RsmD is a bacterial methyltransferase that modifies a guanine in 16S ribosomal RNA. Here it was the target for a 63-residue minibinder.

Target sequence: MRVIAGERKGHALKAVPGNNTRPTTDKVKESLFSIIGPFFDGDMVLDLFAGSGGLGIEALSRGAERAVFIDQAALAIKTIRQNLEGCHFTERAEVYRNDAERALKLLHKNEWKFDLVFLDPPYKKQQLEKLLVTLEKLELVNENGRIICEHDKEAIMPDTIGKFEKIKSVSYGITVLSIFEFQEA

Starting binder: MTKEEKEAVRKELRRQRFIAYKRLLALAEAVFGKDFSPEQKALFQRGVDRLNDFFNELIKLYE

Predicted complex (target, then binder):
Amino acid sequence: MRVIAGERKGHALKAVPGNNTRPTTDKVKESLFSIIGPFFDGDMVLDLFAGSGGLGIEALSRGAERAVFIDQAALAIKTIRQNLEGCHFTERAEVYRNDAERALKLLHKNEWKFDLVFLDPPYKKQQLEKLLVTLEKLELVNENGRIICEHDKEAIMPDTIGKFEKIKSVSYGITVLSIFEFQEA
Amino acid sequence: MTKEEKEAVRKELRRQRFIAYKRLLALAEAVFGKDFSPEQKALFQRGVDRLNDFFNELIKLYE
């Protein structure tokens, strides 16, 4: 697993120990970032179920300003910090061990707004829709901000959830990435 | 240069990389049309890779 493009192109990333982590493959990252990037100009990023931090780190490498990494697992947090240190991204990152719902409330309280949000919760369709509703309610997403939802292809996501509209859906085997865009007006 | 001044230059370089990419894409679309063949996509991607490498070298000057 590695950073595909940007400042840290080619840098190796450590995986989270154990079998409950599903790392995004280099091919999936390359394809995703060709759609949502390939480069960013100052974007604020939230990696809400961060795992190894691979998606948030890729975004930083490609020009995102800051990334917030959230995960409940202590091993994931340790891995994220190791990967951030290896990439020299520690000063552009915030890492919190927390439950996703509590993290969103704290981010709201601290007036964070994001341009790019990665969602890969362990329990799929209902949690993803609920998280999108929460992101909108807590005003955590900037105009034209994009939300990348990872889910199984059998868990069909609606075309519209509140002010989020699905702009693209891409399949990689049994995994689907649904990309939503936020429209304030 | 102060730490803040270096960061400001790096931010401007990331902005210029974004702008340069958009210009490269516009050029490719003007020459190839908007529906790239597989060969045209590969050539375009090699150009994007070279742009990435060049800006990486520039950004490193201000680390």

The site consisted mostly of loops. RsmD offered a hydrophobic patch at P38, F39 and F40, with D41 beside it, a charged stretch from G6 to K9, and another around R62 and E65. The binder faced these with two helices. All structures and outcomes here were computed, and none was tested in the lab. Each variant was compared with the best design so far, the parent sequence, and only improvements were carried forward.

Introduced into the starting binder, R to D at position 14 and D to Q at position 49 produced a large loss in predicted binding. No reliable placement emerged. Binder R14 had formed a salt bridge with target E7, while D49 only grazed target K9, so the charge reversal was the likelier cause.

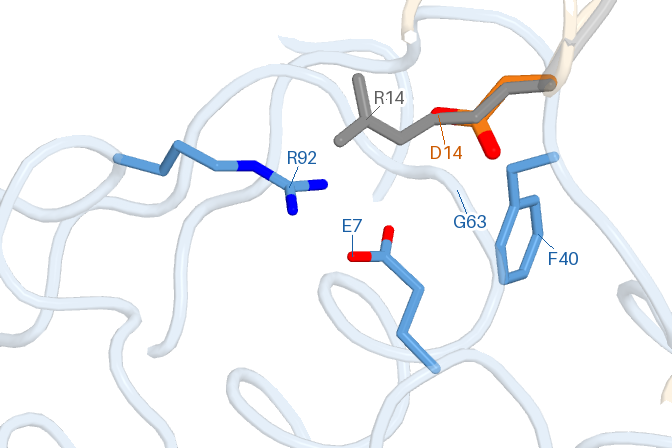
R to D at position 14, overlaid on the parent's pose near target E7 and R92, with the old side chain gray, the new one orange and target residues blue. Each close-up shows one of several predicted models, with close polar atoms joined by dashes; the text goes by what most predictions agree on, which may be fewer bonds.

The variant with R to E at position 46 was predicted to perform on par with the parent sequence. Neither side chain made a lasting contact from this spot on helix 2, which probably explains why reversing the charge mattered so little.

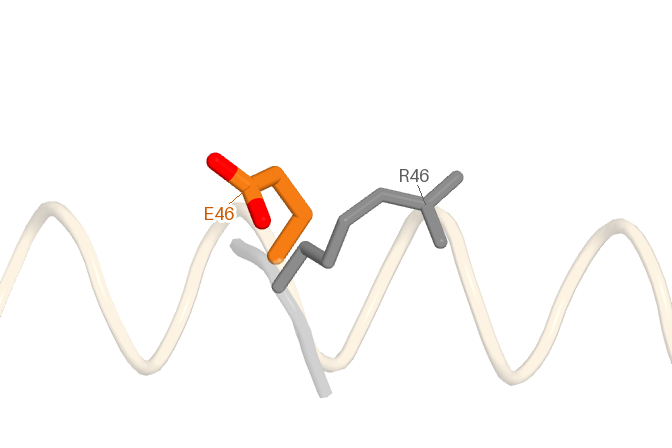
R to E at position 46, with no target residue close enough to draw.

Y to I at position 21, paired with N to H at position 56, gave what was predicted to be a far worse binder. It had no dependable pose. Y21 had rested against target P38 and F39, and N56 had hydrogen-bonded to the backbone of target G6 and E7. Either loss could have been responsible.

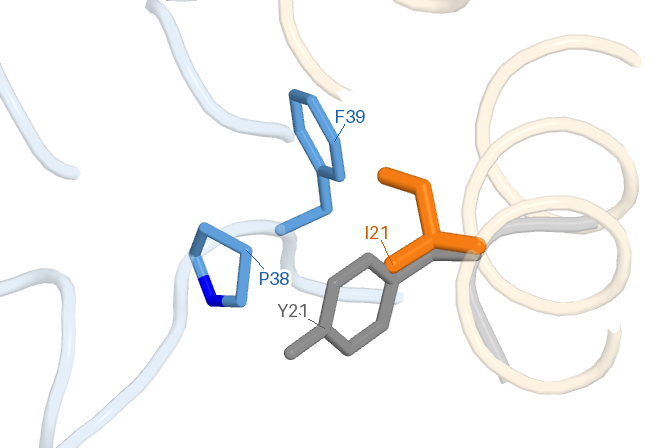
Y to I at position 21, overlaid on the parent's pose beside target P38 and F39.

Following K to R at position 60, modelled binding was essentially unchanged. The mutation preserved a positive charge near the end of helix 2, where neither residue consistently reached the target.

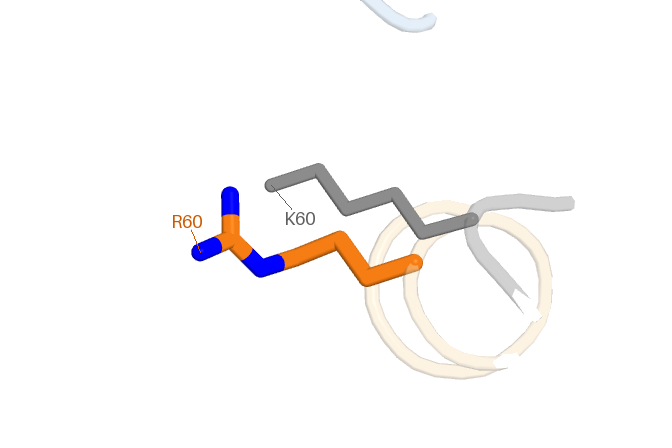
K to R at position 60, with no target residue within drawing range.

On its own, Y to N at position 21 produced a large loss in predicted binding. The binder could no longer be placed with confidence. A small, polar asparagine presumably could not replace the broad ring that helix 1 had laid against target P38 and F39.

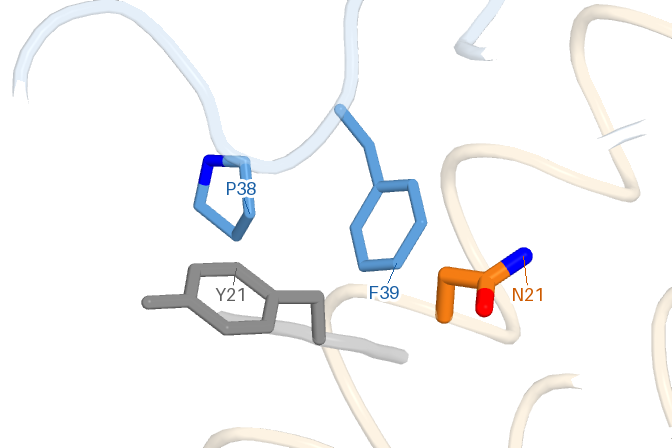
Y to N at position 21, beside target P38 and F39.

The variant combining R to D at position 14 with R to W at position 17 performed far worse than the parent sequence in the predictions. Its position on RsmD was uncertain. It gave up both R14, the partner of target E7, and R17, which had lain against target F39 and hydrogen-bonded to the backbone of R62. Their effects could not be separated.

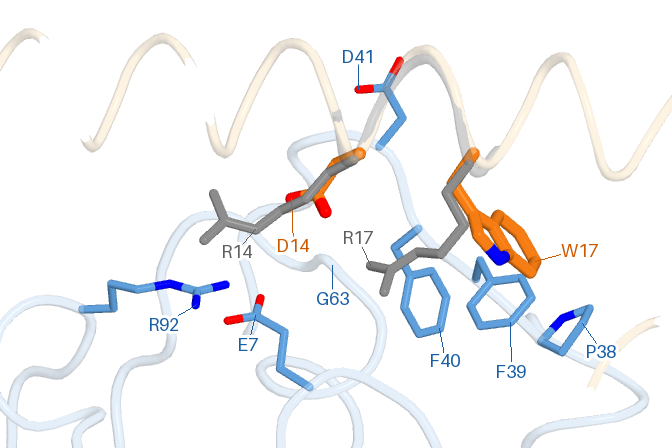
R to W at position 17 and R to D at position 14, overlaid on the parent's pose near target E7, F39 and R92.

N to D at position 52 with E to Q at position 63 made a better predicted binder, which became the parent sequence. D52 kept the hydrogen bond to the backbone of target G6 and the contact with F39, while binder N56 took up packing against G6. Q63 lost a salt bridge with target R8 but also removed a negative charge near E7. That relief may have helped, though the mutations arrived together.

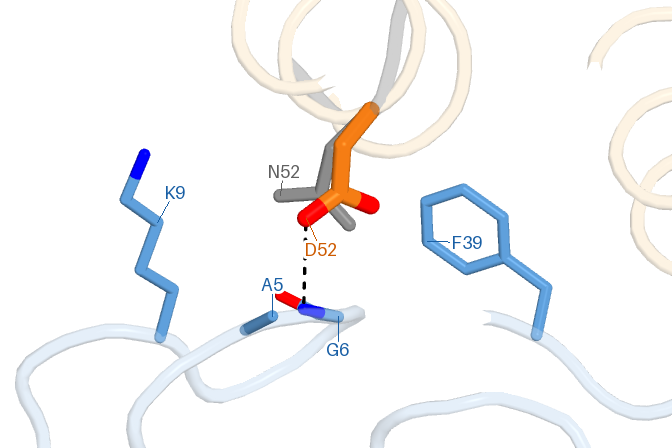
N to D at position 52, among target A5, G6, K9 and F39.

Following K to E at position 3 and F to M at position 18, the complex showed weaker predicted binding. Binder K3 had formed a salt bridge with target E91, which glutamate could not keep. M18 still touched target F40 and D41, so the cost may have come from the lost charge pair, the more flexible methionine, or both.

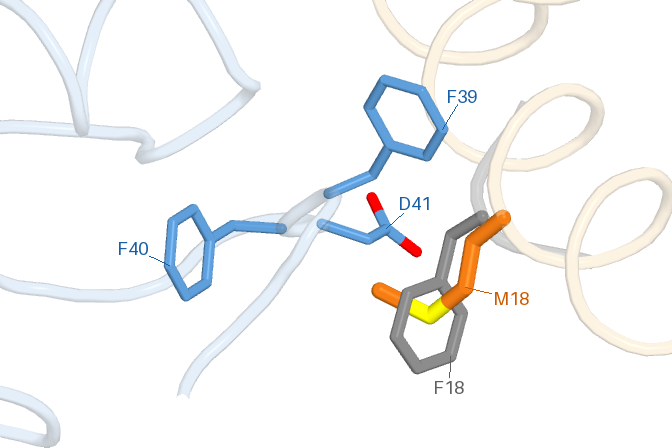
F to M at position 18, against target F39, F40 and D41.

Introducing K to N at position 3 and R to S at position 14 caused a steep drop in predicted binding. No convincing pose remained. Both mutations removed positive charges from helix 1, and these had paired with target E91 and E7, respectively.

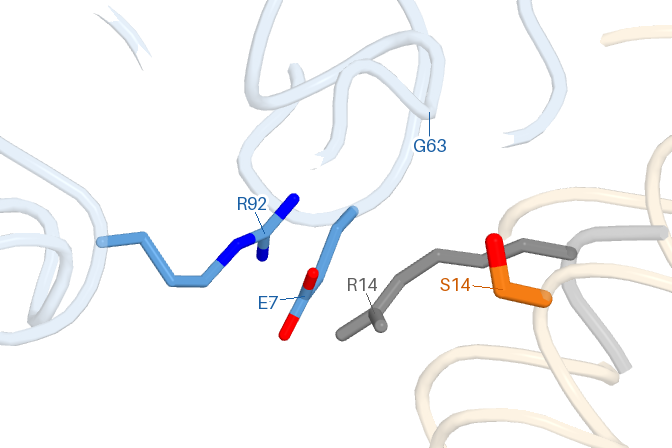
R to S at position 14, near target E7, G63 and R92.

The variant with K to R at position 11 and I to F at position 59 was predicted to outperform the parent sequence, and replaced it. R11 kept the salt bridge with target E65, and F59 offered a broader surface to target E7. Nearby, binder R14 gained contact with target R92, and R17 with target S61 and R62, although N56 lost some of its hold on the target's G6–E7 loop.

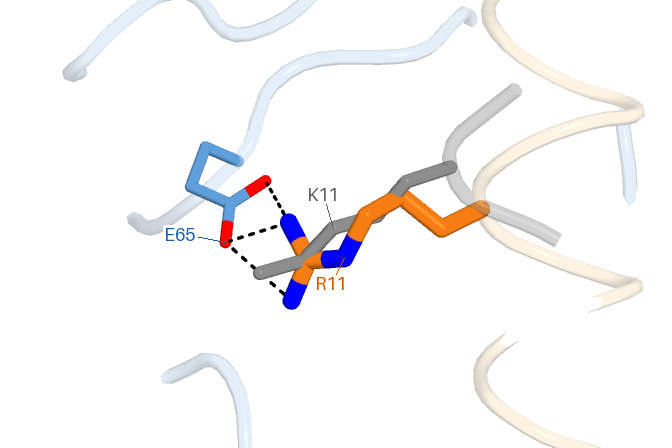
K to R at position 11, beside target E65.

Two reversions, D to N at position 52 and F to I at position 59, gave a worse predicted binder. N52 still hydrogen-bonded to target G6 and I59 still touched target E7, but binder R17 lost its packing against target R62. At least one of D52 and F59 seemed to be contributing.

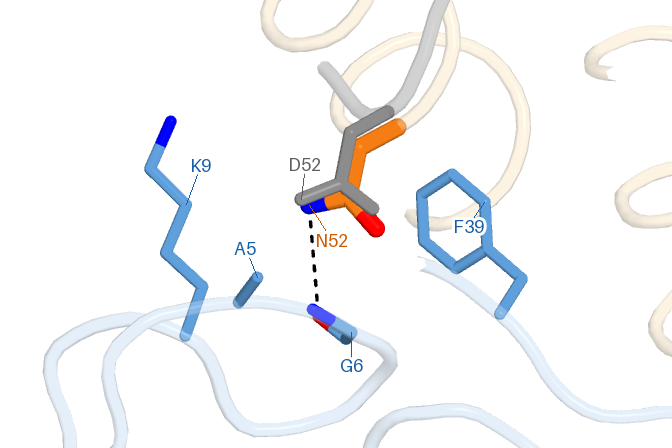
D to N at position 52, among target A5, G6, K9 and F39.

Following D to T at position 53 and F to L at position 59, modelled binding was severely impaired. Neutral threonine lost the salt bridge from D53 to target K9, while leucine stayed against target E7. The missing charge pair was a plausible cause, but losing the ring could also have mattered.

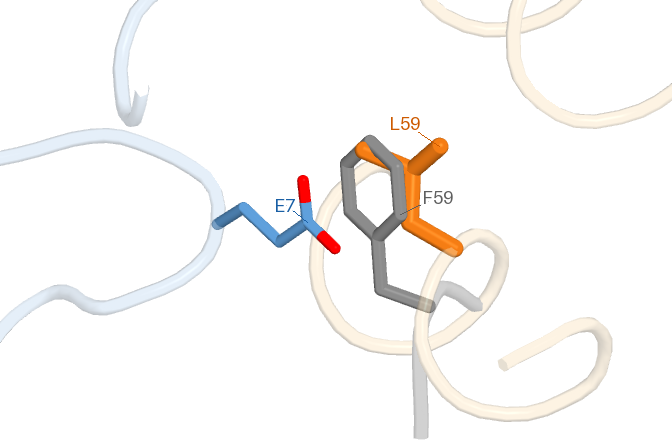
F to L at position 59, beside target E7.

Introduced together, R to N at position 14 and D to H at position 52 produced a large loss in predicted binding. N14 found hydrogen bonds to the backbone of target F40 and G63, and H52 added packing against target A5 and K9. These new contacts apparently could not offset what was lost, including the salt bridge to target E7.

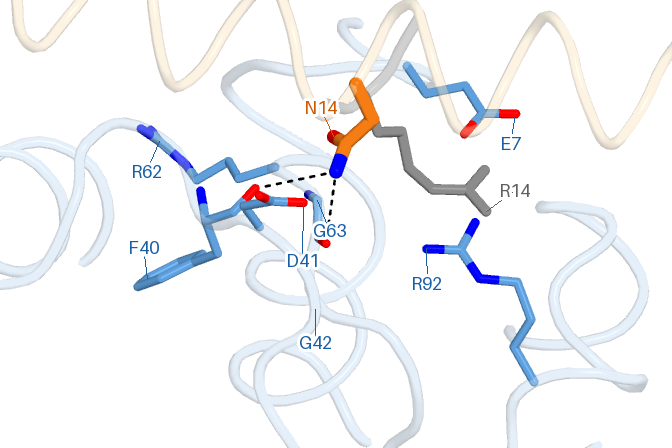
R to N at position 14, near target E7, F40, G63 and R92.

The variant carrying only R to S at position 14 was predicted to perform far worse than the parent sequence. Serine just brushed target G63, losing the salt bridge to E7 and the packing against R92. This isolated position 14, and suggested that arginine's reach and charge outweighed any repulsion from target R92.

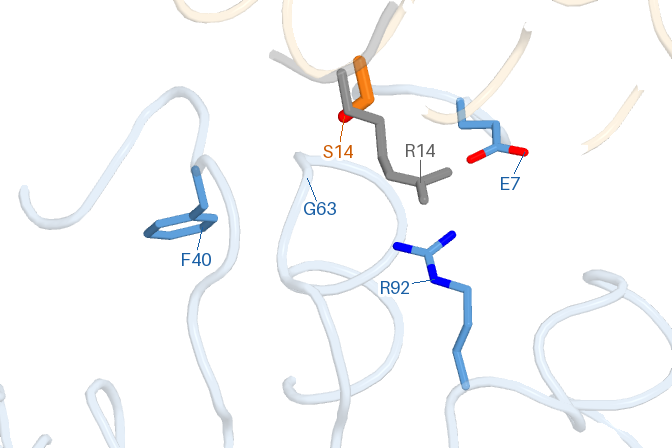
R to S at position 14, near target E7, F40, G63 and R92.

F to Y at position 18 with F to H at position 59 was a neutral change in the predictions. Y18 stayed against target F40 and D41 but lost F39, while H59 kept its packing against target E7 and added a hydrogen bond. Both rings may have been tolerated, or their effects may have cancelled.

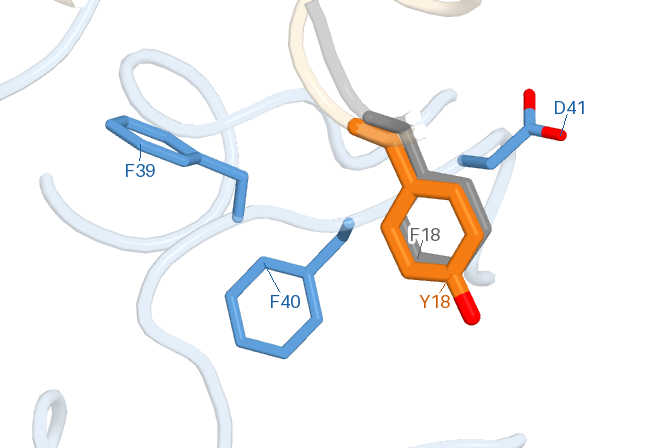
F to Y at position 18, beside target F39, F40 and D41.

Following F to V at position 18, the complex showed improved predicted binding, and this variant became the parent sequence. Valine touched target F39, F40 and D41, just as phenylalanine had, while binder R17 shifted its hydrogen bond from the backbone of target S61 to that of R62. The compact side chain may have let helix 1 settle more comfortably.

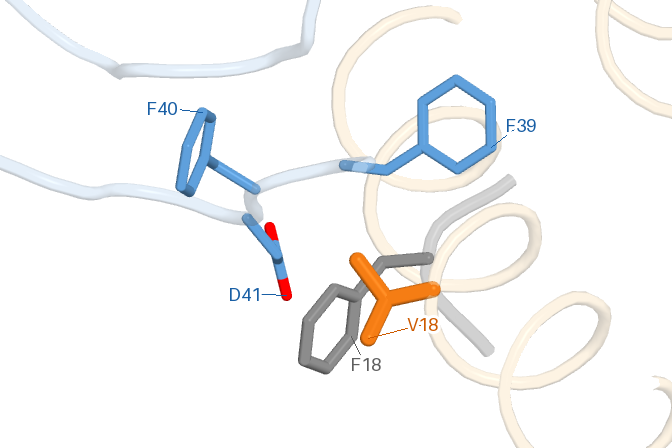
F to V at position 18, against target F39, F40 and D41.

In that new parent, R to M at position 17 and N to A at position 56 produced a large loss in predicted binding. M17 packed against target F39 and R62, and A56 against target K9. Neither side chain could make the earlier hydrogen bonds to the backbone of target R62 and G6, suggesting that nonpolar contact was a poor substitute in at least one place.

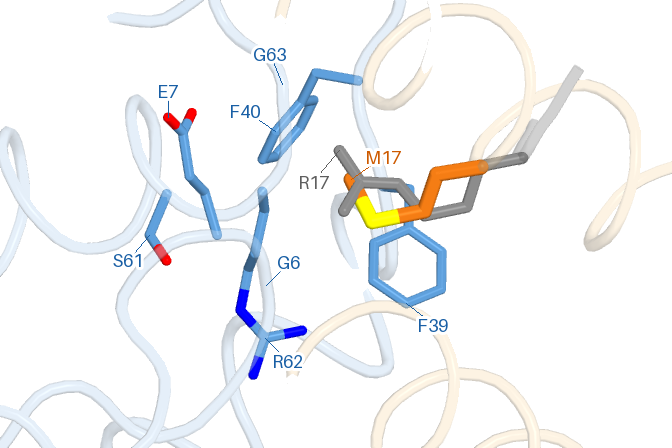
R to M at position 17, near target F39, S61 and R62.

The variant with V to I at position 18 performed worse than the parent sequence in the modelling. Isoleucine touched the same target residues, but binder R15 lost its contact with target D41. The contacts did not fully explain the result, though the extra carbon may have disturbed a close fit.

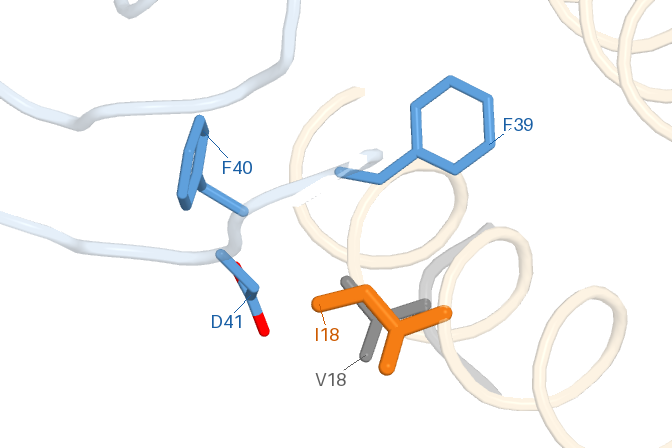
V to I at position 18, against target F39, F40 and D41.

The best design carried K to R at position 11, F to V at position 18, N to D at position 52, I to F at position 59 and E to Q at position 63. It was predicted to bind far better than the starting binder, with a confidently modelled interface.

Final binder: MTKEEKEAVRRELRRQRVIAYKRLLALAEAVFGKDFSPEQKALFQRGVDRLDDFFNELFKLYQ

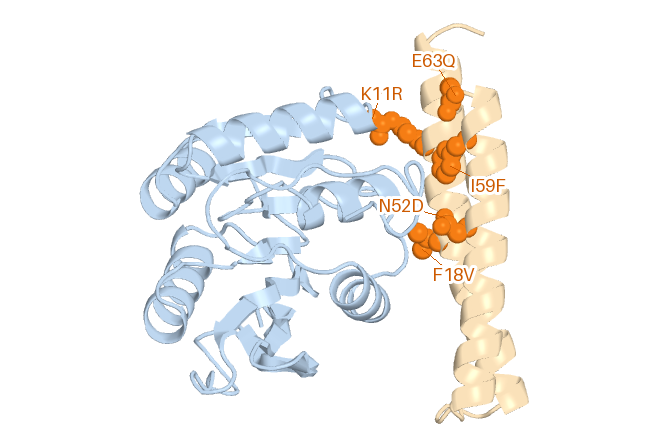
The final complex, with the target pale blue, the binder pale orange and side chains that differ from the start as orange spheres.

On binder helix 1, the predictions favored arginine at position 14 to pair with target E7, tyrosine at 21 to cover target P38 and F39, and a compact valine at 18 against target F39 to D41. Single mutations supported each of these choices.

Paired mutations gave less direct support for arginine at 11 facing target E65, aspartate at 53 facing target K9, and a ring at 59 against target E7. They also favored R17, D52 and N56 for hydrogen bonds to the target's backbone, and perhaps a neutral residue at 63. Positions 46 and 60 tolerated the changes tried. By these predictions, the things to avoid were shortening R14 or reversing its charge, removing the ring at 21, enlarging V18, and trading salt bridges or backbone hydrogen bonds for packing alone.